# Nanobody mutations against the sporulation sigma factor-processing peptidase from *Bacillus*

Target, the sporulation sigma factor-processing peptidase (possibly one domain of it): MGTSIYCNSAIGELLQNARECCDNVQLKTKKGLSKYLGITHERLTRIESGLSKPEFELAMDWCHATGAKLNQEAIKHVYGVGLPPTDPRLTQDVNLQLMNYIKQAEEGIAAAKEIMNLQVTTRSWKHDEK

Starting nanobody, numbered like the target, sequentially along the chain shown: QVQLVESGGGLVQPGGRLRLSCAASGFDSPIISMQWYRQSPGTERELVAAINLRTNRTDYGDSVKGRFTISRDNAKTTVYLEMNSLKPEDTATYYCSAFTILGEYWGRGTQVTVSS

In silico complex, binder last:
């Protein structure tokens, strides 16, 4: 249960948001998107739940198919790939939106940890502090 | 006229191999992905394998991972299912399907029987 599970949760939340916000009604469903991507419904569910990390190419195809440009950039940051260090077309507004997305994902992870801590008396597994 | 034609089914001993083919023709819209499903009497259809035709990404049901391989012929929109290490529980009717922006299409199926 290492730190990779929490990183997978952030990736899963970004990809789920990309699907749920998609304007294409076929791709908005897990069934439709999994068929589009050529993966099983079960694998798509595990990815969104943070139980499985998708390959980078799958994550990019997912964001491309759903039109989720900001999610795509946030995921590139999480994978440590792809943003040119000095791309001037990445404005302060885009950077702030990406950071906001990442912060929302981190807050979701923190909330899950608090629920787990309440279930395990007072002992916490303190993976992150905020 | 839209057609999906499966072939290659048959009777095989446990541990044996088969190669199924699904030939797609007559589609007006591009095929985005193709899948193999199977169904035994009294059960729900089960996804066996899927392939995205744009990227060649593949995925498999847990019961067949490592034994089955889906692939495609680039020239003719034909998809294959290589089935190795066959088990009696693989006995089923195998169906090919194609996913397009207009909907999902199905073949008539081909029977695979693995007799112990």
């Amino acid at each position: 249960m290492g730190t990779s599970i929490y990183c997978n949760s952030a990736i899963g939340e970004l990809l789920q948001n990309a699907r749920e916000c998609c304007d294409n009604v076929q791709l908005k469903t897990k069934k439709g998107l999994s068929k589009y991507l050529g993966i099983t419904h079960e694998r798509l569910t595990r990815i969104e739940s943070g139980l499985s990390k998708p390959e980078f190419e799958l994550a990019m195809d997912w964001c491309h198919a759903t039109g989720a440009k900001l999610n795509q950039e946030a995921i590139k940051h999480v994978y440590g790939v792809g943003l040119p260090p000095t791309d001037p077309r990445l404005t302060q507004d885009v950077n702030l939106q990406l950071m906001n997305y990442i912060k929302q994902a981190e807050e979701g992870i923190a909330a899950a940890k608090e629920i787990m801590n309440l279930q395990v008396t007072t002992r916490s597994w303190k993976h992150d502090e905020k | 006229q839209v057609q999906l034609v499966e072939s290659g089914g048959g009777l095989v001993q446990p541990g044996g191999r088969l190669r199924l083919s699904c030939a797609a023709s007559g589609f007006d819209s591009p095929i985005i992905s193709m899948q193999w499903y199977r169904q035994s009497p009294g059960t729900e259809r089960e996804l066996v394998a899927a392939i995205n035709l744009r990227t060649n990404r593949t995925d498999y049901g847990d019961s067949v991972k490592g034994r089955f391989t889906i692939s495609r012929d680039n020239a003719k929109t034909t998809v294959y299912l290589e089935m190795n290490s066959l088990k009696p529980e693989d006995t089923a009717t195998y169906y090919c399907s194609a996913f397009t922006i207009l909907g999902e299409y199905w073949g008539r199926g081909t029977q695979v029987t693995v007799s112990s």

Everything below is computed, not measured: a structure prediction model supplied the structures, and its interface score, not an assay, decided how each variant was judged.

## A50P + E104F

The first variant changed two positions of the starting nanobody. A50, in CDR2, packed against target G38. E104, in CDR3, packed against target K35 and formed a salt bridge with it. The mutations put a proline at 50 and a phenylalanine at 104.

Computed binding went down sharply, and the starting design remained the best design so far. The model no longer placed the nanobody with confidence, so there are no new contacts to read. A likely factor is that phenylalanine has no charge to pair with target K35, but proline also restricts the backbone, and this variant can't separate the two.

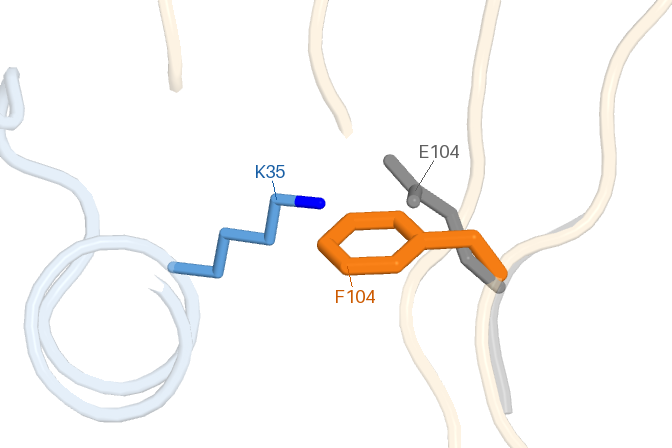
Close-up of E104F laid onto the earlier design's pose, with the old side chain in gray, the new one in orange and target K35 in blue. Each close-up shows one of several predicted models, with close polar atoms joined by dashes; only those that persist from model to model count as bonds in the text.

## R57K

R57 sits in CDR2. In the best design so far, its side chain hydrogen-bonded to the backbone of target L37, packed against target L58 and D61, and formed a salt bridge with D61. Lysine keeps the positive charge but swaps the guanidinium group for a simple amine.

This one was predicted to be badly damaging, so R57 stayed. No reliable placement came out of the model for K57. Since the charge was preserved, charge alone is probably not enough here; arginine's broader hydrogen-bonding group may be what lets it serve several partners at once.

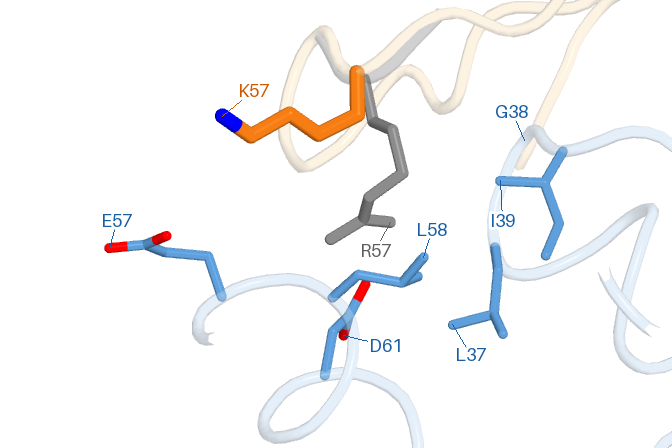
Close-up of R57K laid onto the earlier design's pose, with target L37, G38, I39, E57, L58 and D61.

## R54E + G103A

R54, also in CDR2, made a salt bridge with target D61. G103, in CDR3, had only a slight contact with target Q26. Here R54 became glutamate, reversing its charge, and G103 gained a methyl group as alanine.

The variant came out far behind in the prediction and was not carried forward. Its interface could not be modelled confidently. The charge reversal is the more obvious suspect, because glutamate would face target D61 with the same negative charge, though the pair was tested together.

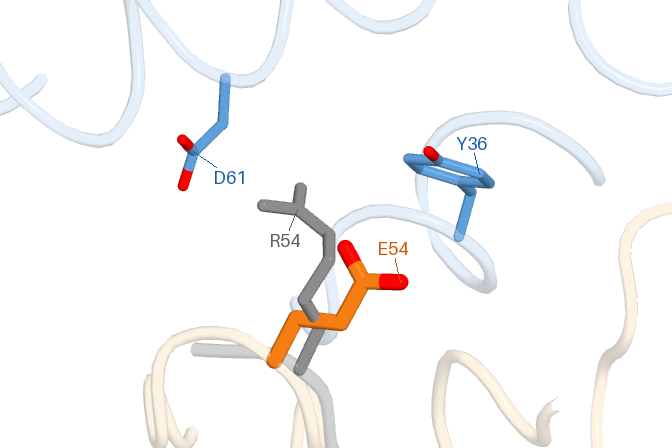
Close-up of R54E, with target Y36 and D61.

## R57N + I101S

This variant returned to R57, with its hydrogen bond to the backbone of target L37, its packing on target L58 and D61, and its salt bridge with D61. It also changed I101 in CDR3, whose own backbone hydrogen-bonded to target Q26. The replacements were asparagine at 57 and serine at 101.

A large predicted loss followed, leaving the best design so far unchanged. Once again the model offered no trustworthy pose. Asparagine is shorter than arginine and uncharged, so it can't form the salt bridge with target D61. How much I101S added is unknown.

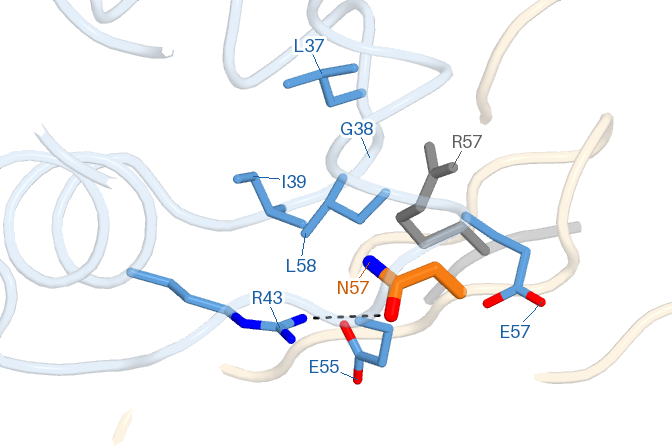
Close-up of R57N, with target L37, G38, I39, R43, E55, E57 and L58.

## R54S + D59S

Two charged CDR2 residues became serine together. R54 held its salt bridge with target D61. D59 packed against target I39 and T40, and its side chain hydrogen-bonded to T40, both at the backbone and at the side chain.

The double mutation is expected to reduce affinity greatly, so both charged residues were kept. The predicted complex lost its definition, and no contacts could be assigned to either serine. Serine is small and neutral: it can't replace the salt bridge at 54, and it offers less than aspartate's carboxylate at 59. Which loss mattered more can't be told.

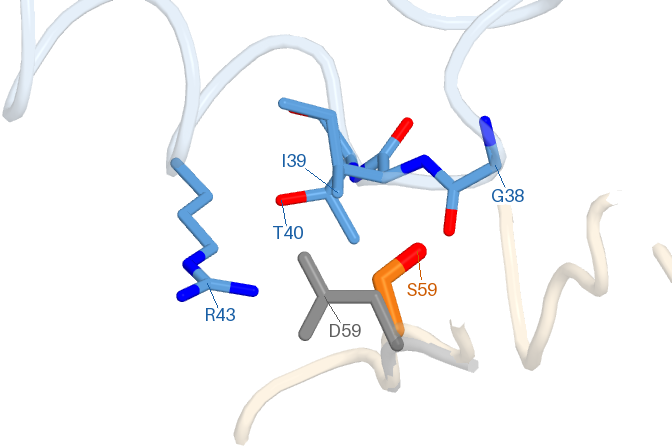
Close-up of D59S laid onto the earlier design's pose, with target G38, I39, T40 and R43.

## A50N + L102E

Position 50 came up again, this time with asparagine. A50 was still packing against target G38 and doing nothing else of note. In CDR3, L102 had no steady contact with the target, and it became glutamate.

This variant came out far ahead in the prediction and became the best design so far. The N50 side chain hydrogen-bonded to the backbone of target S34, K35 and I39 while still packing on G38. E102 made only a slight contact with target Q26. Elsewhere, D59 gained a backbone-to-backbone hydrogen bond with target G38, and F99 began packing on target G32.

The new hydrogen bonds suggest that a polar amide suits this spot, where alanine had no polar group to offer. The two mutations arrived together, though, so the gain can't yet be assigned to N50 alone.

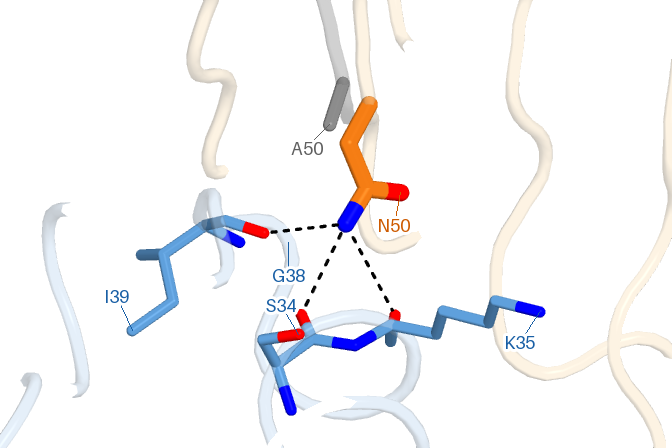
Close-up of A50N, with target S34, K35, G38 and I39.

## T55V + R57W

Built on the new best, this variant changed T55, which only grazed target D61, to valine, and R57 to tryptophan. R57 was now hydrogen-bonding to the backbone of target L37, packing on target I39 and L58, and keeping its salt bridge with D61.

Computed binding dropped heavily, and neither mutation was kept. The model could not settle on a binding pose. Tryptophan is large and can pack, but it is neutral, so the salt bridge with target D61 would be gone. T55V was not tested separately.

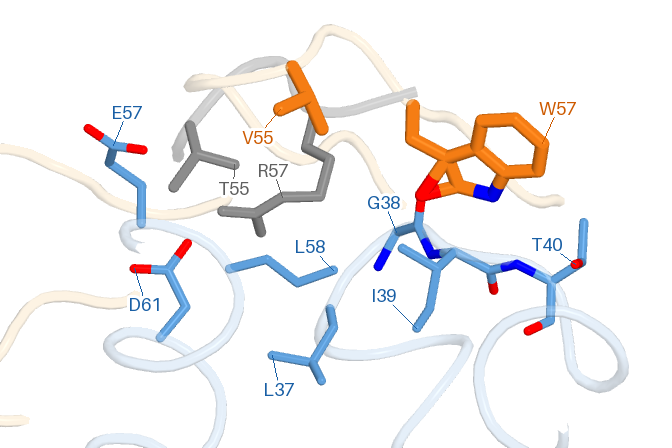
Close-up of R57W and T55V, with target L37, G38, I39, T40, E57, L58 and D61.

## D59F

This single mutation replaced the acid at D59 with an aromatic ring. In the best design so far, D59 packed on target I39 and T40, hydrogen-bonded through its side chain to the backbone and side chain of T40, and shared a backbone-to-backbone hydrogen bond with target G38.

The prediction was a severe loss, and D59 was retained. No dependable interface was modelled with F59. Phenylalanine's side chain has nothing to hydrogen-bond with, so it can't replace the polar contacts with target T40, and its bulk may also fit poorly. Because nothing else changed, the loss belongs to this mutation.

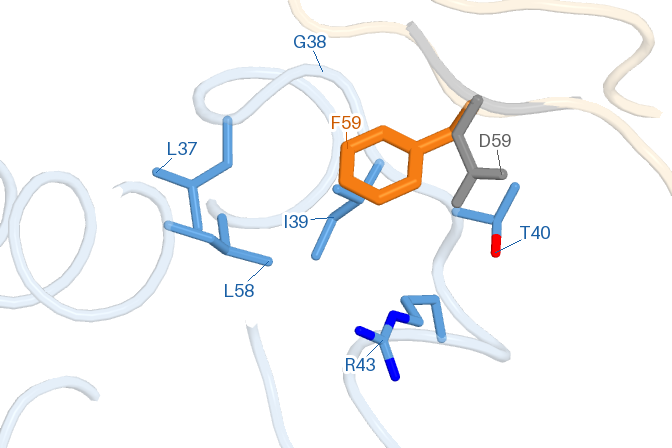
Close-up of D59F laid onto the earlier design's pose, with target L37, G38, I39, T40, R43 and L58.

## F99L

F99, in CDR3, packed against target Q26, G32, K35 and Y36. Leucine is also hydrophobic, but smaller and not aromatic.

The mutation was predicted to be strongly damaging, and F99 remained in the best design so far. With L99, the model's placement of the nanobody became uncertain. Greasiness by itself does not seem to be sufficient; the likelier need is for the wide, flat surface of an aromatic ring, which can cover several target residues at once.

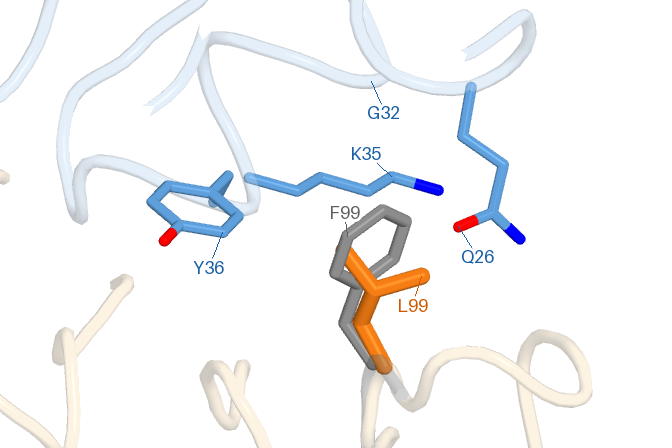
Close-up of F99L laid onto the earlier design's pose, with target Q26, G32, K35 and Y36.

## N50Y + R57L

Two CDR2 positions changed here. N50 was hydrogen-bonding to the backbone of target S34, K35 and I39 and packing on G38. R57 was bonding to the backbone of target L37, packing on I39 and L58, and pairing with D61. They became tyrosine and leucine.

The variant fell far behind the best design so far and was dropped. Its predicted pose was too uncertain to give contacts. Leucine can't form R57's salt bridge, and tyrosine is much bulkier than asparagine at a spot that lies against target G38. Either change could have contributed.

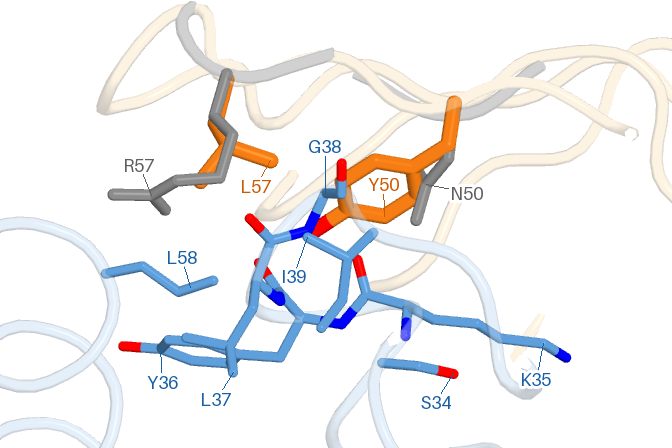
Close-up of N50Y and R57L laid onto the earlier design's pose, with target S34, K35, Y36, L37, G38, I39 and L58.

## I51L + G103D

Neither of these residues did much at the interface. I51, in CDR2, made a marginal contact with target G38, and G103, in CDR3, a marginal one with target Q26. The mutations were to leucine and aspartate.

Even so, a large predicted loss resulted, and both original residues stayed. The model gave no well-defined complex. The earlier contacts don't explain a drop of this size, and the variant doesn't show which mutation caused it.

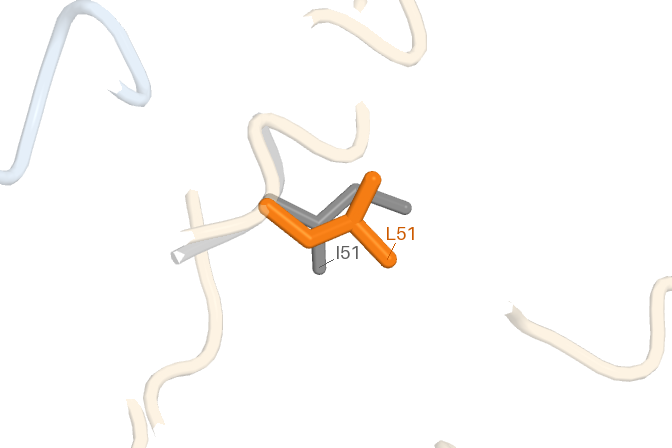
Close-up of I51L, where no target residue is close enough to be drawn.

## N52Q

N52, in CDR2, used its side chain to hydrogen-bond to the backbone of target Y36. Glutamine carries the same amide group on a side chain that is one carbon longer.

The mutation is expected to enhance affinity, by a clear margin though not a dramatic one, and Q52 joined the best design so far. It kept the hydrogen bond to target Y36 and also packed on target L37 and G38. In exchange, D59 lost its backbone-to-backbone hydrogen bond with G38. The extra length probably allows more packing without giving up the amide.

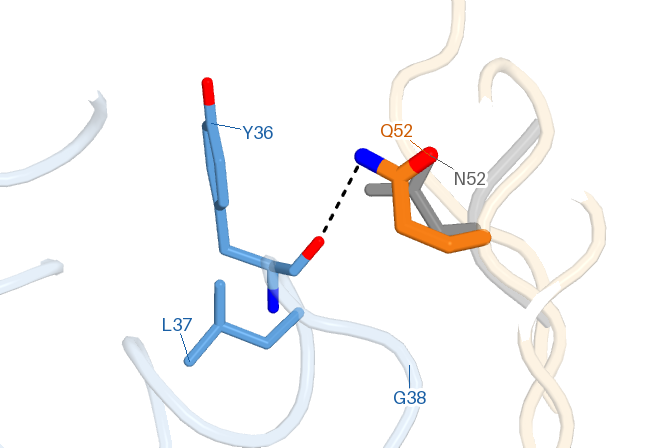
Close-up of N52Q, with target Y36, L37 and G38.

## R57N

Asparagine was tried again at 57, now alone and on the improved design. R57 still hydrogen-bonded to the backbone of target L37, packed on target I39 and L58, and formed its salt bridge with D61.

Computed binding went down steeply, so arginine was kept. The model again failed to produce a confident interface. With no second mutation to blame, the loss here comes from R57N itself, consistent with a need for arginine's length and charge.

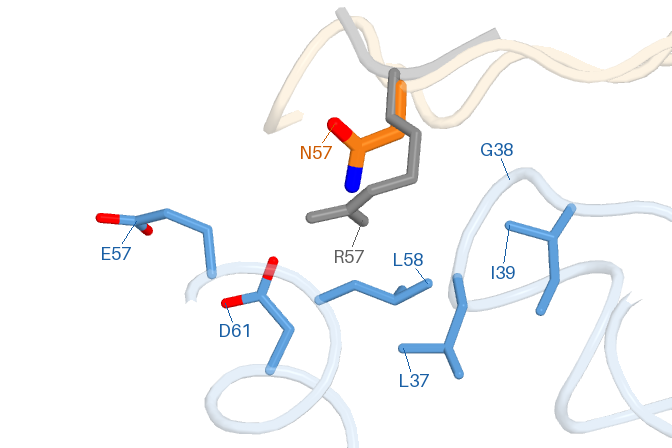
Close-up of R57N, with target L37, G38, I39, E57, L58 and D61.

## T58D + I101L

T58, in CDR2, made a slight contact with target G38, and I101, in CDR3, a slight one with target Q26. They became aspartate and leucine.

The pair was predicted to be advantageous, a plain gain, and both mutations were carried forward. D58 still only brushed target G38, while L101 now packed on target Y36. Leucine's differently branched side chain may reach that aromatic residue better than isoleucine's. The contacts point toward I101L, but D58 could also have contributed, since the two were never separated.

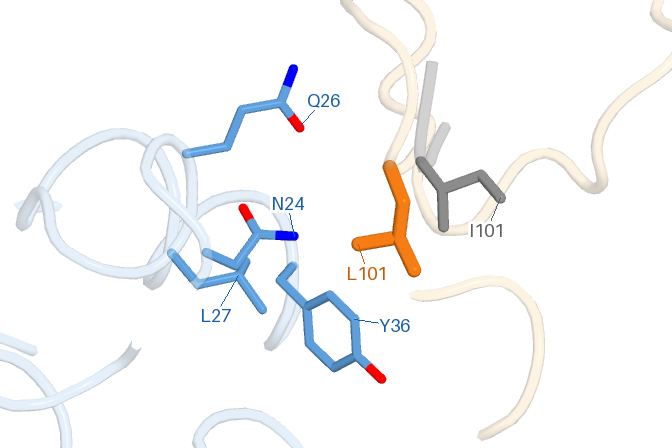
Close-up of I101L, with target N24, Q26, L27 and Y36.

## F99T + E102L

F99 now packed on five target residues: Q26, L27, G32, K35 and Y36. E102 still had only a slight contact with target Q26. The mutations put threonine at 99 and returned 102 to its original leucine.

This combination came out far behind, and the best design so far kept both F99 and E102. No credible pose was available for the variant. Threonine is small and has no aromatic ring, so it would leave much of F99's packing unfilled. The effect of E102L is hidden within the pair.

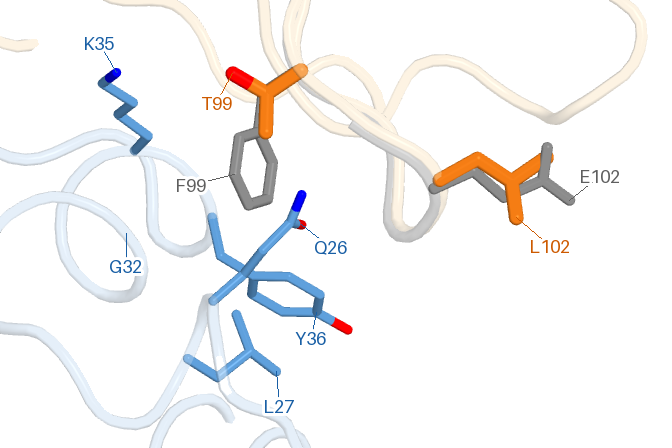
Close-up of F99T and E102L laid onto the earlier design's pose, with target Q26, L27, G32, K35 and Y36.

## N50A

This variant put alanine, the starting residue, back at position 50. N50 was hydrogen-bonding through its side chain to the backbone of target S34 and I39 and packing on G38.

It is expected to reduce affinity, plainly but less severely than the variants that lost their pose, and N50 stayed. The interface was still modelled. A50 only skimmed target G38, and R57 stopped packing on G38, while E104 gained packing on target K35. The likely cost is the amide's hydrogen bonds, which alanine can't make. This supports N50 as a real contributor to the earlier paired gain.

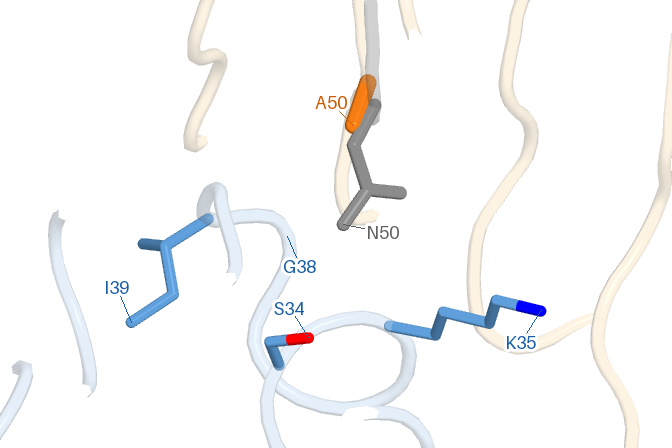
Close-up of N50A, with target S34, K35, G38 and I39.

## G103A

G103 was tested alone, again with alanine. Its only interaction was a slight contact with target Q26.

The mutation was predicted to be tolerated, with essentially no change, and glycine was kept. A103 touched target Q26 just as lightly. E104 gained packing on target K35, while R57 lost its packing on G38. One added methyl group appears to matter little here, which makes R54E the likelier culprit in the earlier pair, although that pair was tested on a different background.

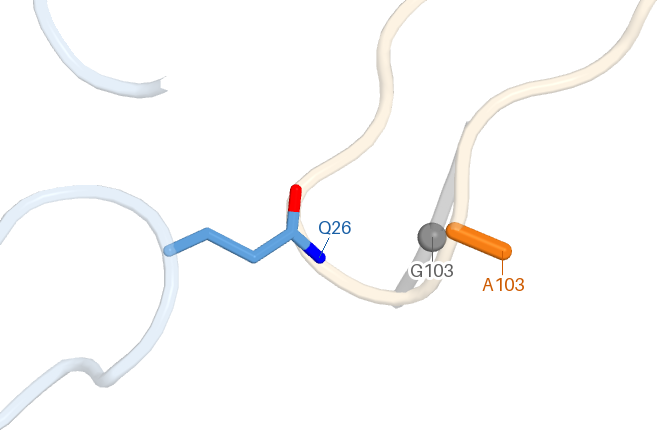
Close-up of G103A, with target Q26.

## D59Y + E104L

Two acids were replaced together. D59 packed on target I39 and T40 and hydrogen-bonded to T40's backbone and side chain. E104 formed a salt bridge with target K35. The replacements were tyrosine and leucine.

A heavy predicted loss followed, and both acids stayed. The model could not place this variant reliably. Neither replacement carries the negative charge of the original, so the salt bridge with target K35 would be lost, along with aspartate's contacts at target T40. The two effects can't be weighed separately.

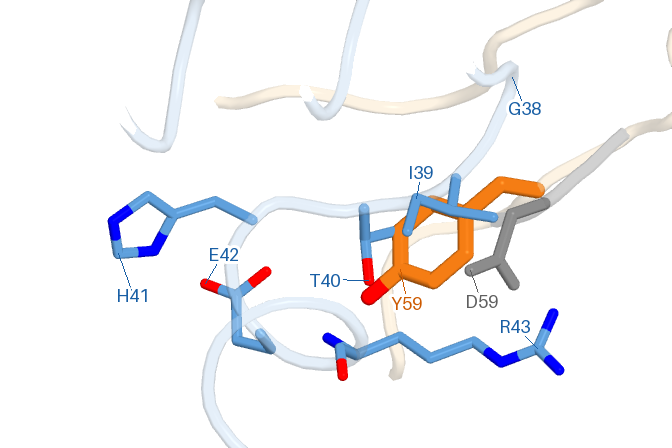
Close-up of D59Y laid onto the earlier design's pose, with target G38, I39, T40, H41, E42 and R43.

The overall best design carries A50N, N52Q, T58D, I101L and L102E, and is predicted to bind far better than the starting nanobody: QVQLVESGGGLVQPGGRLRLSCAASGFDSPIISMQWYRQSPGTERELVANIQLRTNRDDYGDSVKGRFTISRDNAKTTVYLEMNSLKPEDTATYYCSAFTLEGEYWGRGTQVTVSS

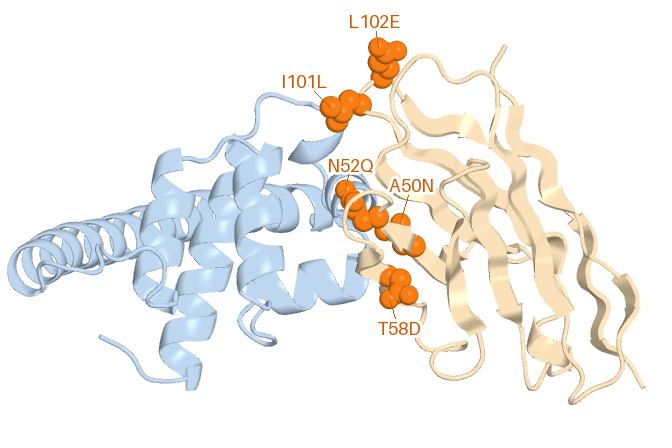
The whole final complex, with the target in pale blue, the binder in pale orange and the side chains that differ from the start as orange spheres.

## What this target wants from a binder

The predictions favor a CDR2 that is polar and precisely shaped. Much of its work is done against the target's backbone from S34 to T40. Position 50 favors asparagine: alanine was plainly worse, while proline and tyrosine failed in pairs. At 52, an amide works, and glutamine's extra length is predicted to help.

The charges need to match. Target D61 faces R54 and R57, and position 57 is the most demanding one tested: lysine and asparagine each failed alone, and tryptophan and leucine failed in pairs. Keep arginine there. Arginine also looks right at 54, though its replacements were only tested in combination. Position 59 favors aspartate beside target T40; phenylalanine failed alone, and serine and tyrosine failed in pairs.

In CDR3, position 99 calls for a large aromatic side chain over target Q26, L27, G32, K35 and Y36. Leucine was not enough, and threonine failed alongside another change. Leucine at 101 is promising for packing on target Y36, and an acid at 104 suits target K35, but neither was isolated. The benefits of D58 and E102 also remain unresolved. G103 accepts alanine, which does not show that it would accept something larger or charged.

What to avoid, then, is removing or reversing the charges that face target D61 and K35, putting bulk at 50 or 59, or shrinking F99. I32, S33 and L47 also touch the target in the final model, but they were never varied, so their importance remains an open question.